The target was a Streptomyces protein containing an HNH endonuclease signature motif, and the sequence shown may be a single domain of it.

Target sequence: MSTLPARFWAKVAQEQPSGCWIWTAGLSPDGYGKFSSGGRYVRAHRLAYSTLIGPIPPGLHLDHLCRVRRCVNPAHLEPVTHRENILRGATLPAANAAKTHCPQGHAYDEANTHREPDGRRRCRICQRATKAASRARRRAARAAAA

The binder began as an 81-residue helical miniprotein: QEEEELEKIIQFVIDFLYEVLEHSPVERARRAVKNTMELLKEVAEEAKNSPFEKRTKRIERQLKQRLRRKEAEEEEEEHEQ

Predicted complex (target, then binder):
Amino acid sequence: MSTLPARFWAKVAQEQPSGCWIWTAGLSPDGYGKFSSGGRYVRAHRLAYSTLIGPIPPGLHLDHLCRVRRCVNPAHLEPVTHRENILRGATLPAANAAKTHCPQGHAYDEANTHREPDGRRRCRICQRATKAASRARRRAARAAAA
Amino acid sequence: QEEEELEKIIQFVIDFLYEVLEHSPVERARRAVKNTMELLKEVAEEAKNSPFEKRTKRIERQLKQRLRRKEAEEEEEEHEQ
């Protein structure tokens, strides 16, 4: 029936302000979420992506743009080749430090950079846009519920 | 409670869809809206919850309208710039 049943969502916690969907249940040894579906374990982030966005091209790996392996939010995932995923993983701290722009293309200048307690950079433009969209969604959801 | 679970699901997917609508190319946003609304319809049918079904239909209309504006803005920029 539904590929993302209620028991899937029960294992997900939303983290703010990042927007990450943090998997709260069992992890594989390499740190990815495990979900039991159809009598077998699947990668939770791959299941979420294929359901909400679409099929993952054969041979491609899902890279976490947020750099949080237990995140299952498909908006934070990008299909990449296996070679590309290995290179990004092996040089993740250096690659992130060298980036001049966020994944959406906004510059990381002093005015636009918010540093989280763990040292990650966040784009203030994207954060402001996310807050505005959230406010608009709440108004729309209230109107729809009326 | 089941209503709290349904509300959580709606909130997760609405947040996701607006994030994609805001930051992704139109093609990715179009697929995400289509597939995510199909999921919500399946959840609504399994739950047999008429208020949830009505909410899902209203949300779908609002999201499609937002997607149409995104499509139009991209087309105008290409033709006027």

The site on the target combined the N-terminal residues M1 to L4, a helix bearing W9, strand residues V12, Q14 and W21, a helical stretch around L52 and I53, and a loop from N73 to H76. It offered aromatic and aliphatic surfaces along with polar side chains and accessible backbone groups. The binder met it with its first two helices. All structures and outcomes described here came from a computational model, and although plausible, they were not checked by experiment.

Each mutant carried one swap and was compared with the parent sequence, meaning the best design up to that point.

## Mutant 1: K8->R

The calculation was indifferent to K8->R, and the parent sequence was kept. K8, in the binder's first helix, hydrogen-bonded to the backbone of target W9 and V12, and arginine did the same. Both side chains are long and end in positively charged hydrogen-bond donors, so either seemed able to reach these backbone groups.

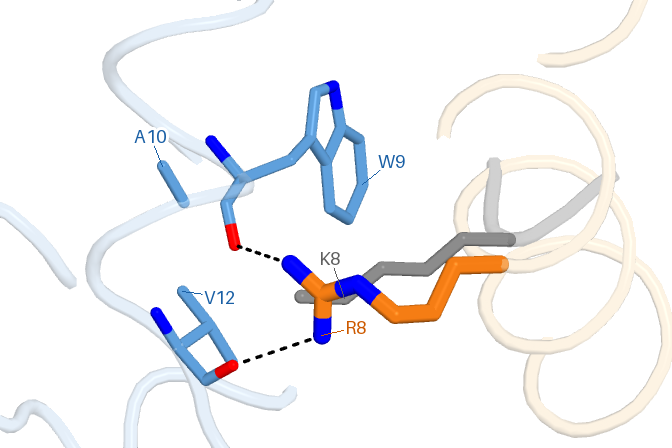
K8->R beside target W9, A10 and V12, with the old side chain in gray, the new one in orange and target residues in blue. These views use one predicted model apiece and draw its polar contacts as dashes; a bond that most other predictions lack is treated as absent in the text.

## Mutant 2: F16->N

F16->N was strongly disfavored by the calculation. In the parent sequence, this first-helix phenylalanine lay against target W21, L52, I53, P74 and A75, bridging separate segments of the chain. With asparagine, the model could not place the binder reliably. A small polar amide probably could not replace a broad nonpolar ring in such a hydrophobic pocket.

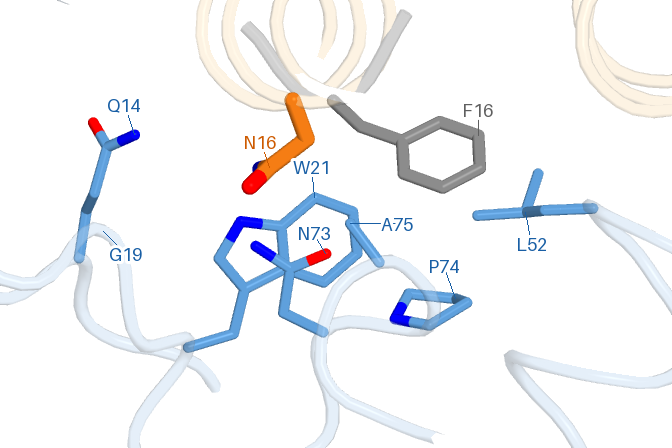
F16->N overlaid on the parent's pose, among target residues including W21, L52, P74 and A75.

## Mutant 3: H23->N

Swapping H23->N made no real difference to the calculation. Neither histidine nor asparagine, at this position in the first helix, kept up a contact with the target. There was thus no evident interaction to lose or gain, and histidine stayed.

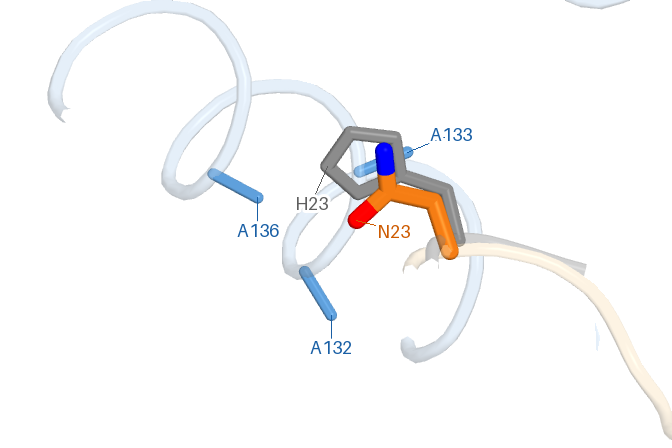
H23->N with the parent overlaid on the mutant's pose, showing target A132, A133 and A136.

## Mutant 4: R58->K

R58->K was neither favored nor disfavored, and it was not retained. The swap preserved a positive charge in the binder's third helix, where neither residue engaged the target consistently. The modelled pose did shift, but the contacts at this position offered no explanation for the movement.

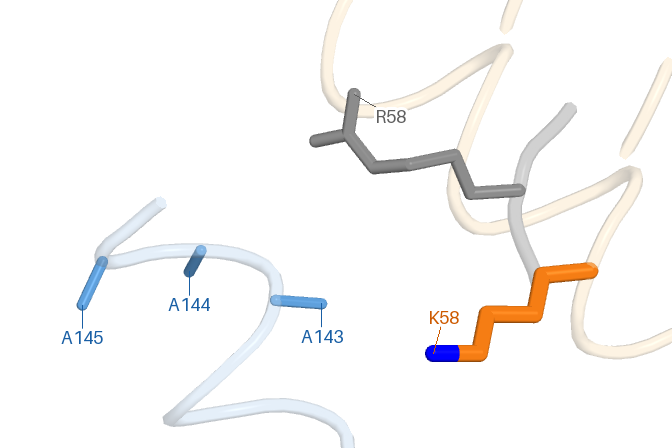
R58->K with target A143, A144 and A145.

## Mutant 5: V43->N

The calculation rated V43->N about level with the parent sequence. Valine, in the second helix, had no lasting contact with the target, while asparagine just grazed target S2. So marginal an encounter at the rim of the site apparently added little, and valine remained.

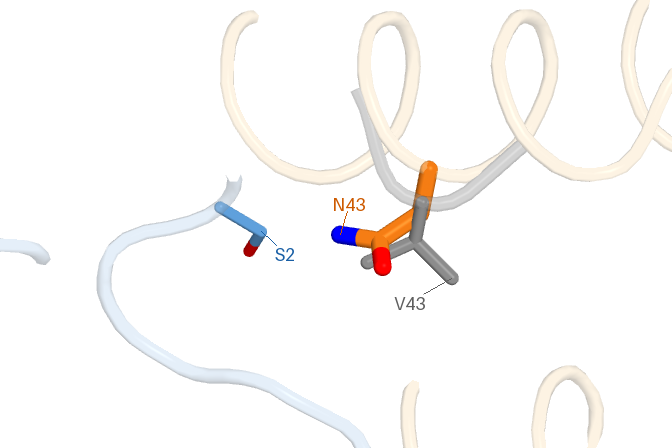
V43->N near target S2.

## Mutant 6: R55->V

R55->V left the assessment essentially unchanged and was set aside. It replaced a long, charged side chain in the third helix with a short, branched, nonpolar one. Neither formed a persistent contact with the target, which probably explained why so different a chemistry was tolerated.

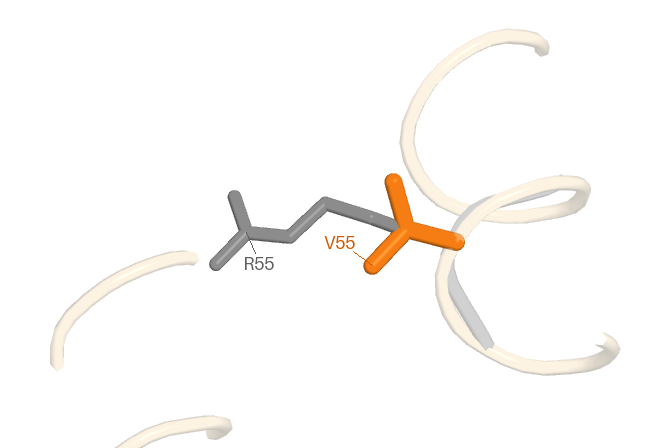
R55->V with the parent overlaid on the mutant's pose, and no target residue near enough to draw.

## Mutant 7: F12->L

F12->L was favored by the calculation, and this mutant became the parent sequence. Phenylalanine in the first helix had rested against target W9, V12, A13, Q14 and W21. Leucine gave up A13 but kept the others, including both tryptophans.

The contacts alone did not explain the gain. Possibly the smaller, more flexible leucine settled against the tryptophans more comfortably than a rigid ring, while remaining hydrophobic enough to cover them.

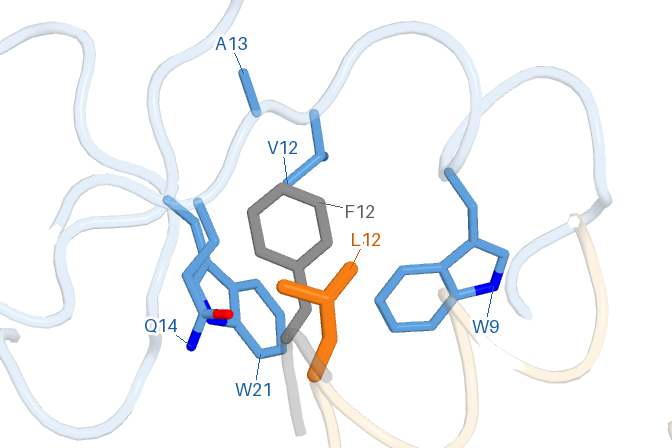
F12->L among target W9, V12, A13, Q14 and W21.

## Mutant 8: E78->N

With E78->N, the calculation showed no preference either way. The swap removed a negative charge near the end of the binder's third helix, where neither glutamate nor asparagine had a regular partner on the target. The parent sequence, carrying L12, continued unchanged.

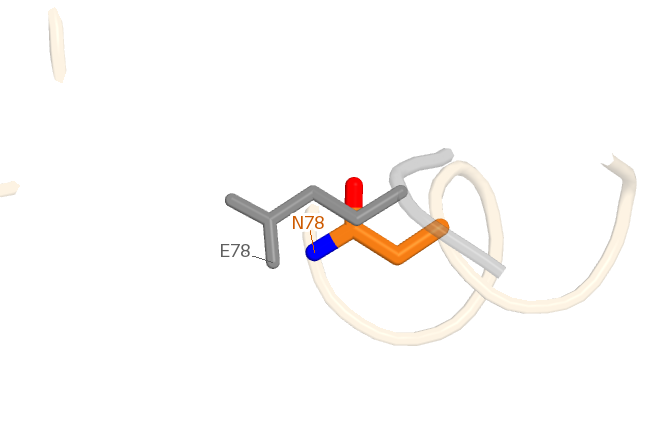
E78->N with the parent overlaid on the mutant's pose, and no target residue within drawing range.

## Mutant 9: K8->S

The calculation disfavored K8->S. Lysine's hydrogen bonds to the backbone of target W9 and V12 disappeared, and serine made no stable contact in their place. Elsewhere, binder L12 lost touch with target V12, D15 lost its hydrogen bond to Q14, and N35 no longer leaned on L52, although A32 gained contact with I53.

Since arginine had been tolerated, position 8 appeared to need a long, positively charged donor. Serine can also donate a hydrogen bond, but it was probably too short to span the gap.

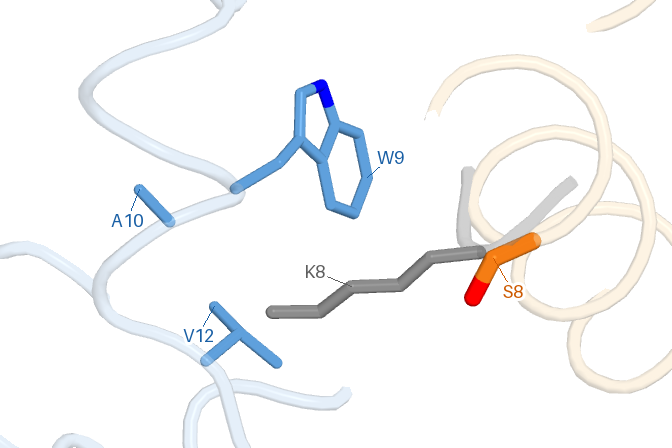
K8->S beside target W9, A10 and V12.

## Mutant 10: T36->Y

T36->Y was heavily disfavored by the calculation. Threonine, in the binder's second helix, sat against target L52 and hydrogen-bonded to its backbone. The tyrosine mutant yielded no trustworthy arrangement of the complex. Tyrosine retains a hydroxyl but carries it at the far end of a bulky ring, which likely could not fit where the helix approached the target so closely.

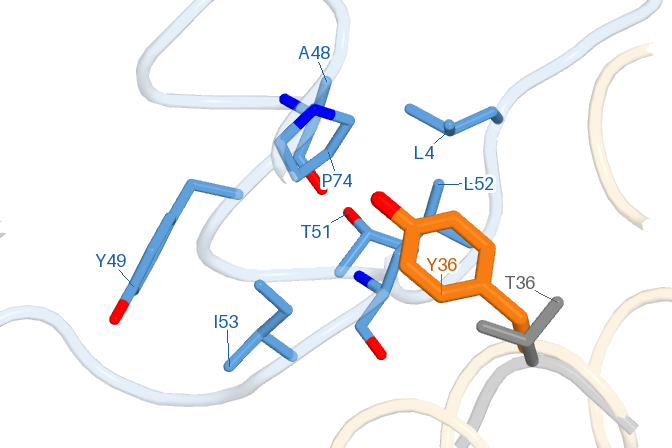
T36->Y overlaid on the parent's pose, with target residues including Y49, T51, L52 and I53.

## Mutant 11: E19->I

The calculation disfavored E19->I by a wide margin. Glutamate in the first helix had hydrogen-bonded to target N73 and H76 while touching A75. Isoleucine kept only the A75 contact. Binder L12 also lost contact with target V12, and T36 no longer nestled against L52.

An aliphatic side chain cannot accept hydrogen bonds, so the loss of the polar links to this loop was the likeliest cause. Nonpolar contact with A75 did not appear to compensate.

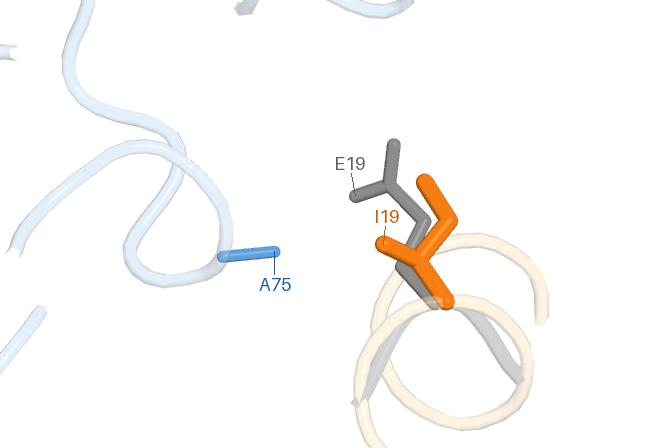
E19->I next to target A75, with the parent overlaid on the mutant's pose.

## Mutant 12: F16->Y

F16->Y proved sharply disfavored by the calculation. It added only a hydroxyl to the ring that had lain among target W21, L52, I53, P74 and A75, yet the model no longer found a dependable binding position. The hydroxyl may have crowded the pocket or been buried without a partner. Together with the asparagine mutant, this suggested that the pocket called for a wholly nonpolar group of about phenylalanine's size.

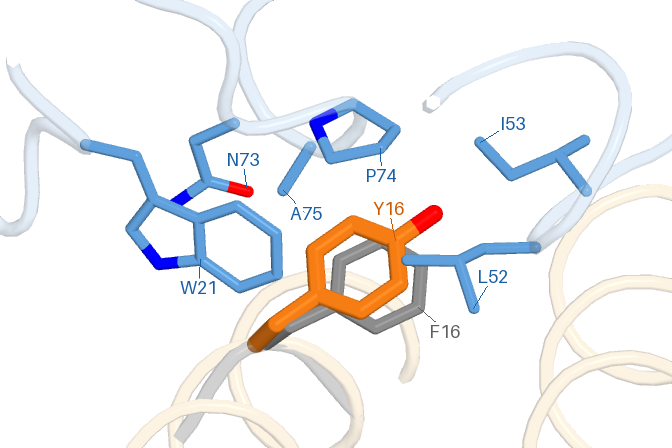
F16->Y overlaid on the parent's pose, with target W21, L52, I53, N73, P74 and A75.

## Mutant 13: L39->Y

The calculation favored L39->Y, which joined L12 in a new parent sequence. Leucine in the second helix had touched only target L4. Tyrosine reached S2, L4, W9, T51 and L52, and formed hydrogen bonds to W9 and the backbone of L4. Binder E46 gained a hydrogen bond to the backbone of target S2, N35 shifted its side-chain contact from L52 to I53, and L12 lost contact with V12.

The ring seemed to fill space that leucine had left open, with polar partners available for its hydroxyl. That setting plausibly explained why tyrosine suited this position but not positions 16 or 36.

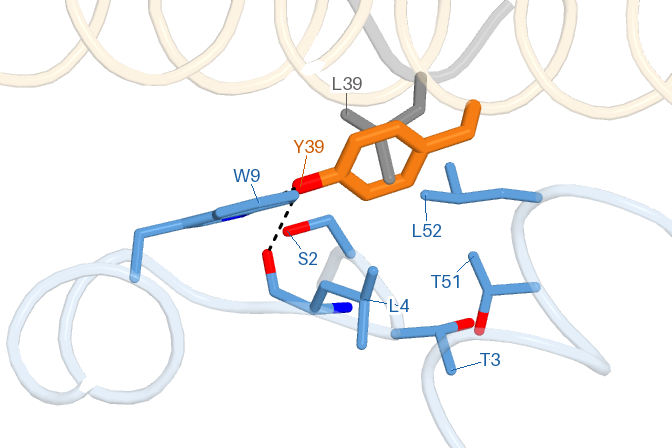
L39->Y among target S2, T3, L4, W9, T51 and L52.

## Mutant 14: M37->I

M37->I was strongly disfavored by the calculation. Methionine in the second helix had no sustained contact with the target, yet the isoleucine mutant could not be positioned with any certainty. Interface contacts did not account for this. One possibility was that isoleucine, which branches close to the backbone, disturbed the binder's own structure beside T36 and Y39.

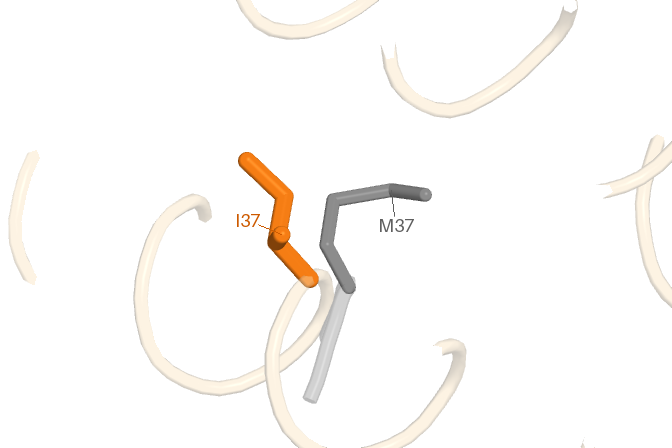
M37->I overlaid on the parent's pose, with no target residue close enough to show.

## Mutant 15: T36->S

T36->S came out about even with the parent sequence in the calculation, so threonine stayed. Serine preserved the hydrogen bond to the backbone of target L52 but lost the nonpolar contact with that residue. Threonine's methyl group therefore seemed dispensable. Considered alongside the tyrosine mutant, the result pointed to a small side chain with a hydroxyl held close to the helix.

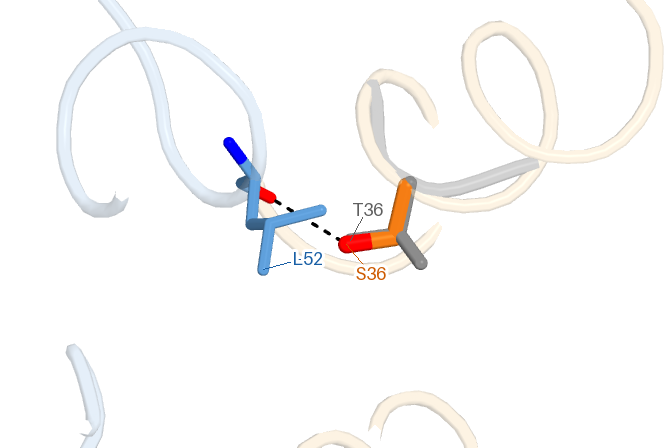
T36->S beside target L52, with the parent overlaid on the mutant's pose.

## Mutant 16: V13->I

The calculation scarcely distinguished V13->I from the parent sequence. Valine in the first helix lay against target W9, and the slightly longer isoleucine reached L52 as well. There appeared to be room for the extra carbon, but the added contact brought no clear advantage, and the swap was not kept.

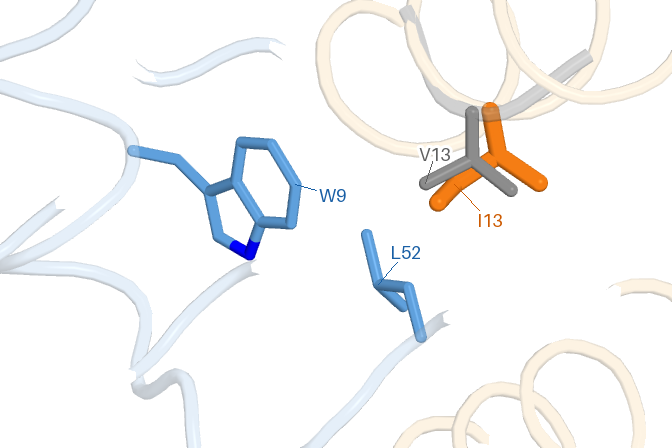
V13->I with target W9 and L52, the parent overlaid on the mutant's pose.

## Mutant 17: H23->N

H23->N, now made in the parent sequence carrying L12 and Y39, was again neutral in the calculation. As before, neither residue held a contact with the target. The changes elsewhere had apparently given this first-helix position no new role, and histidine was retained.

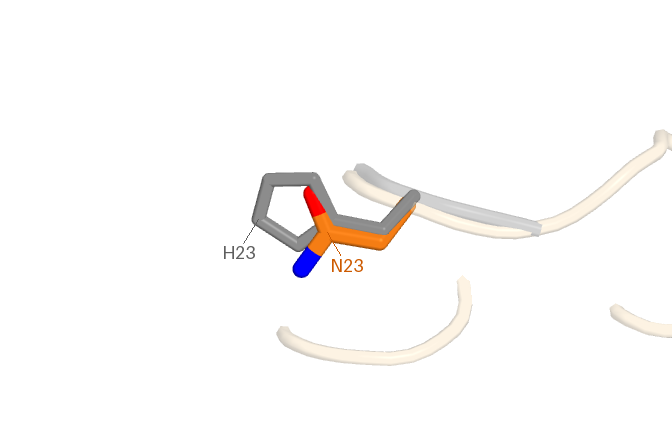
H23->N, with no target residue near enough to appear.

## The resulting design and its site

The best design was mutant 13, which combined F12->L and L39->Y. It was favored over the starting binder, and its interface was predicted with confidence.

Final sequence: QEEEELEKIIQLVIDFLYEVLEHSPVERARRAVKNTMEYLKEVAEEAKNSPFEKRTKRIERQLKQRLRRKEAEEEEEEHEQ

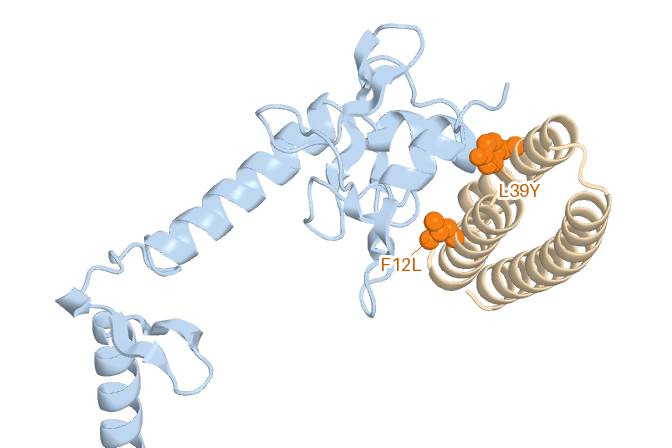
The whole final complex, with the target in pale blue, the binder in pale orange and the side chains that differ from the start as orange spheres.

The predictions favored a hydrophobic center built on the binder's first helix. F16 occupied the pocket formed by target W21, L52, I53, P74 and A75, while leucine was preferred to phenylalanine at position 12, against W9 and W21. Valine or isoleucine served at position 13. Binder I9 and V20 added contacts with target W9 and A75, respectively, but were never varied.

Around this center, the predictions favored polar groups with the reach to meet their partners: lysine or arginine at position 8 for the backbone of target W9 and V12, and glutamate at 19 for N73 and H76. On the second helix, they favored a small hydroxyl-bearing residue at 36 for the L52 backbone, and tyrosine at 39 for both nonpolar contact and hydrogen bonding around L4 and W9. Binder D15, R28, N35 and E46 supplied further modelled hydrogen bonds whose importance went untested.

The changes to avoid, according to the calculation, were added polarity at position 16, bulk at 36, a short side chain at 8 and a nonpolar replacement at 19. The swaps tried at the rim or outside the site, at 23, 43, 55, 58 and 78, offered no predicted benefit. Isoleucine at 37 was also to be avoided, a reminder that a residue could matter to the modelled complex without touching the target.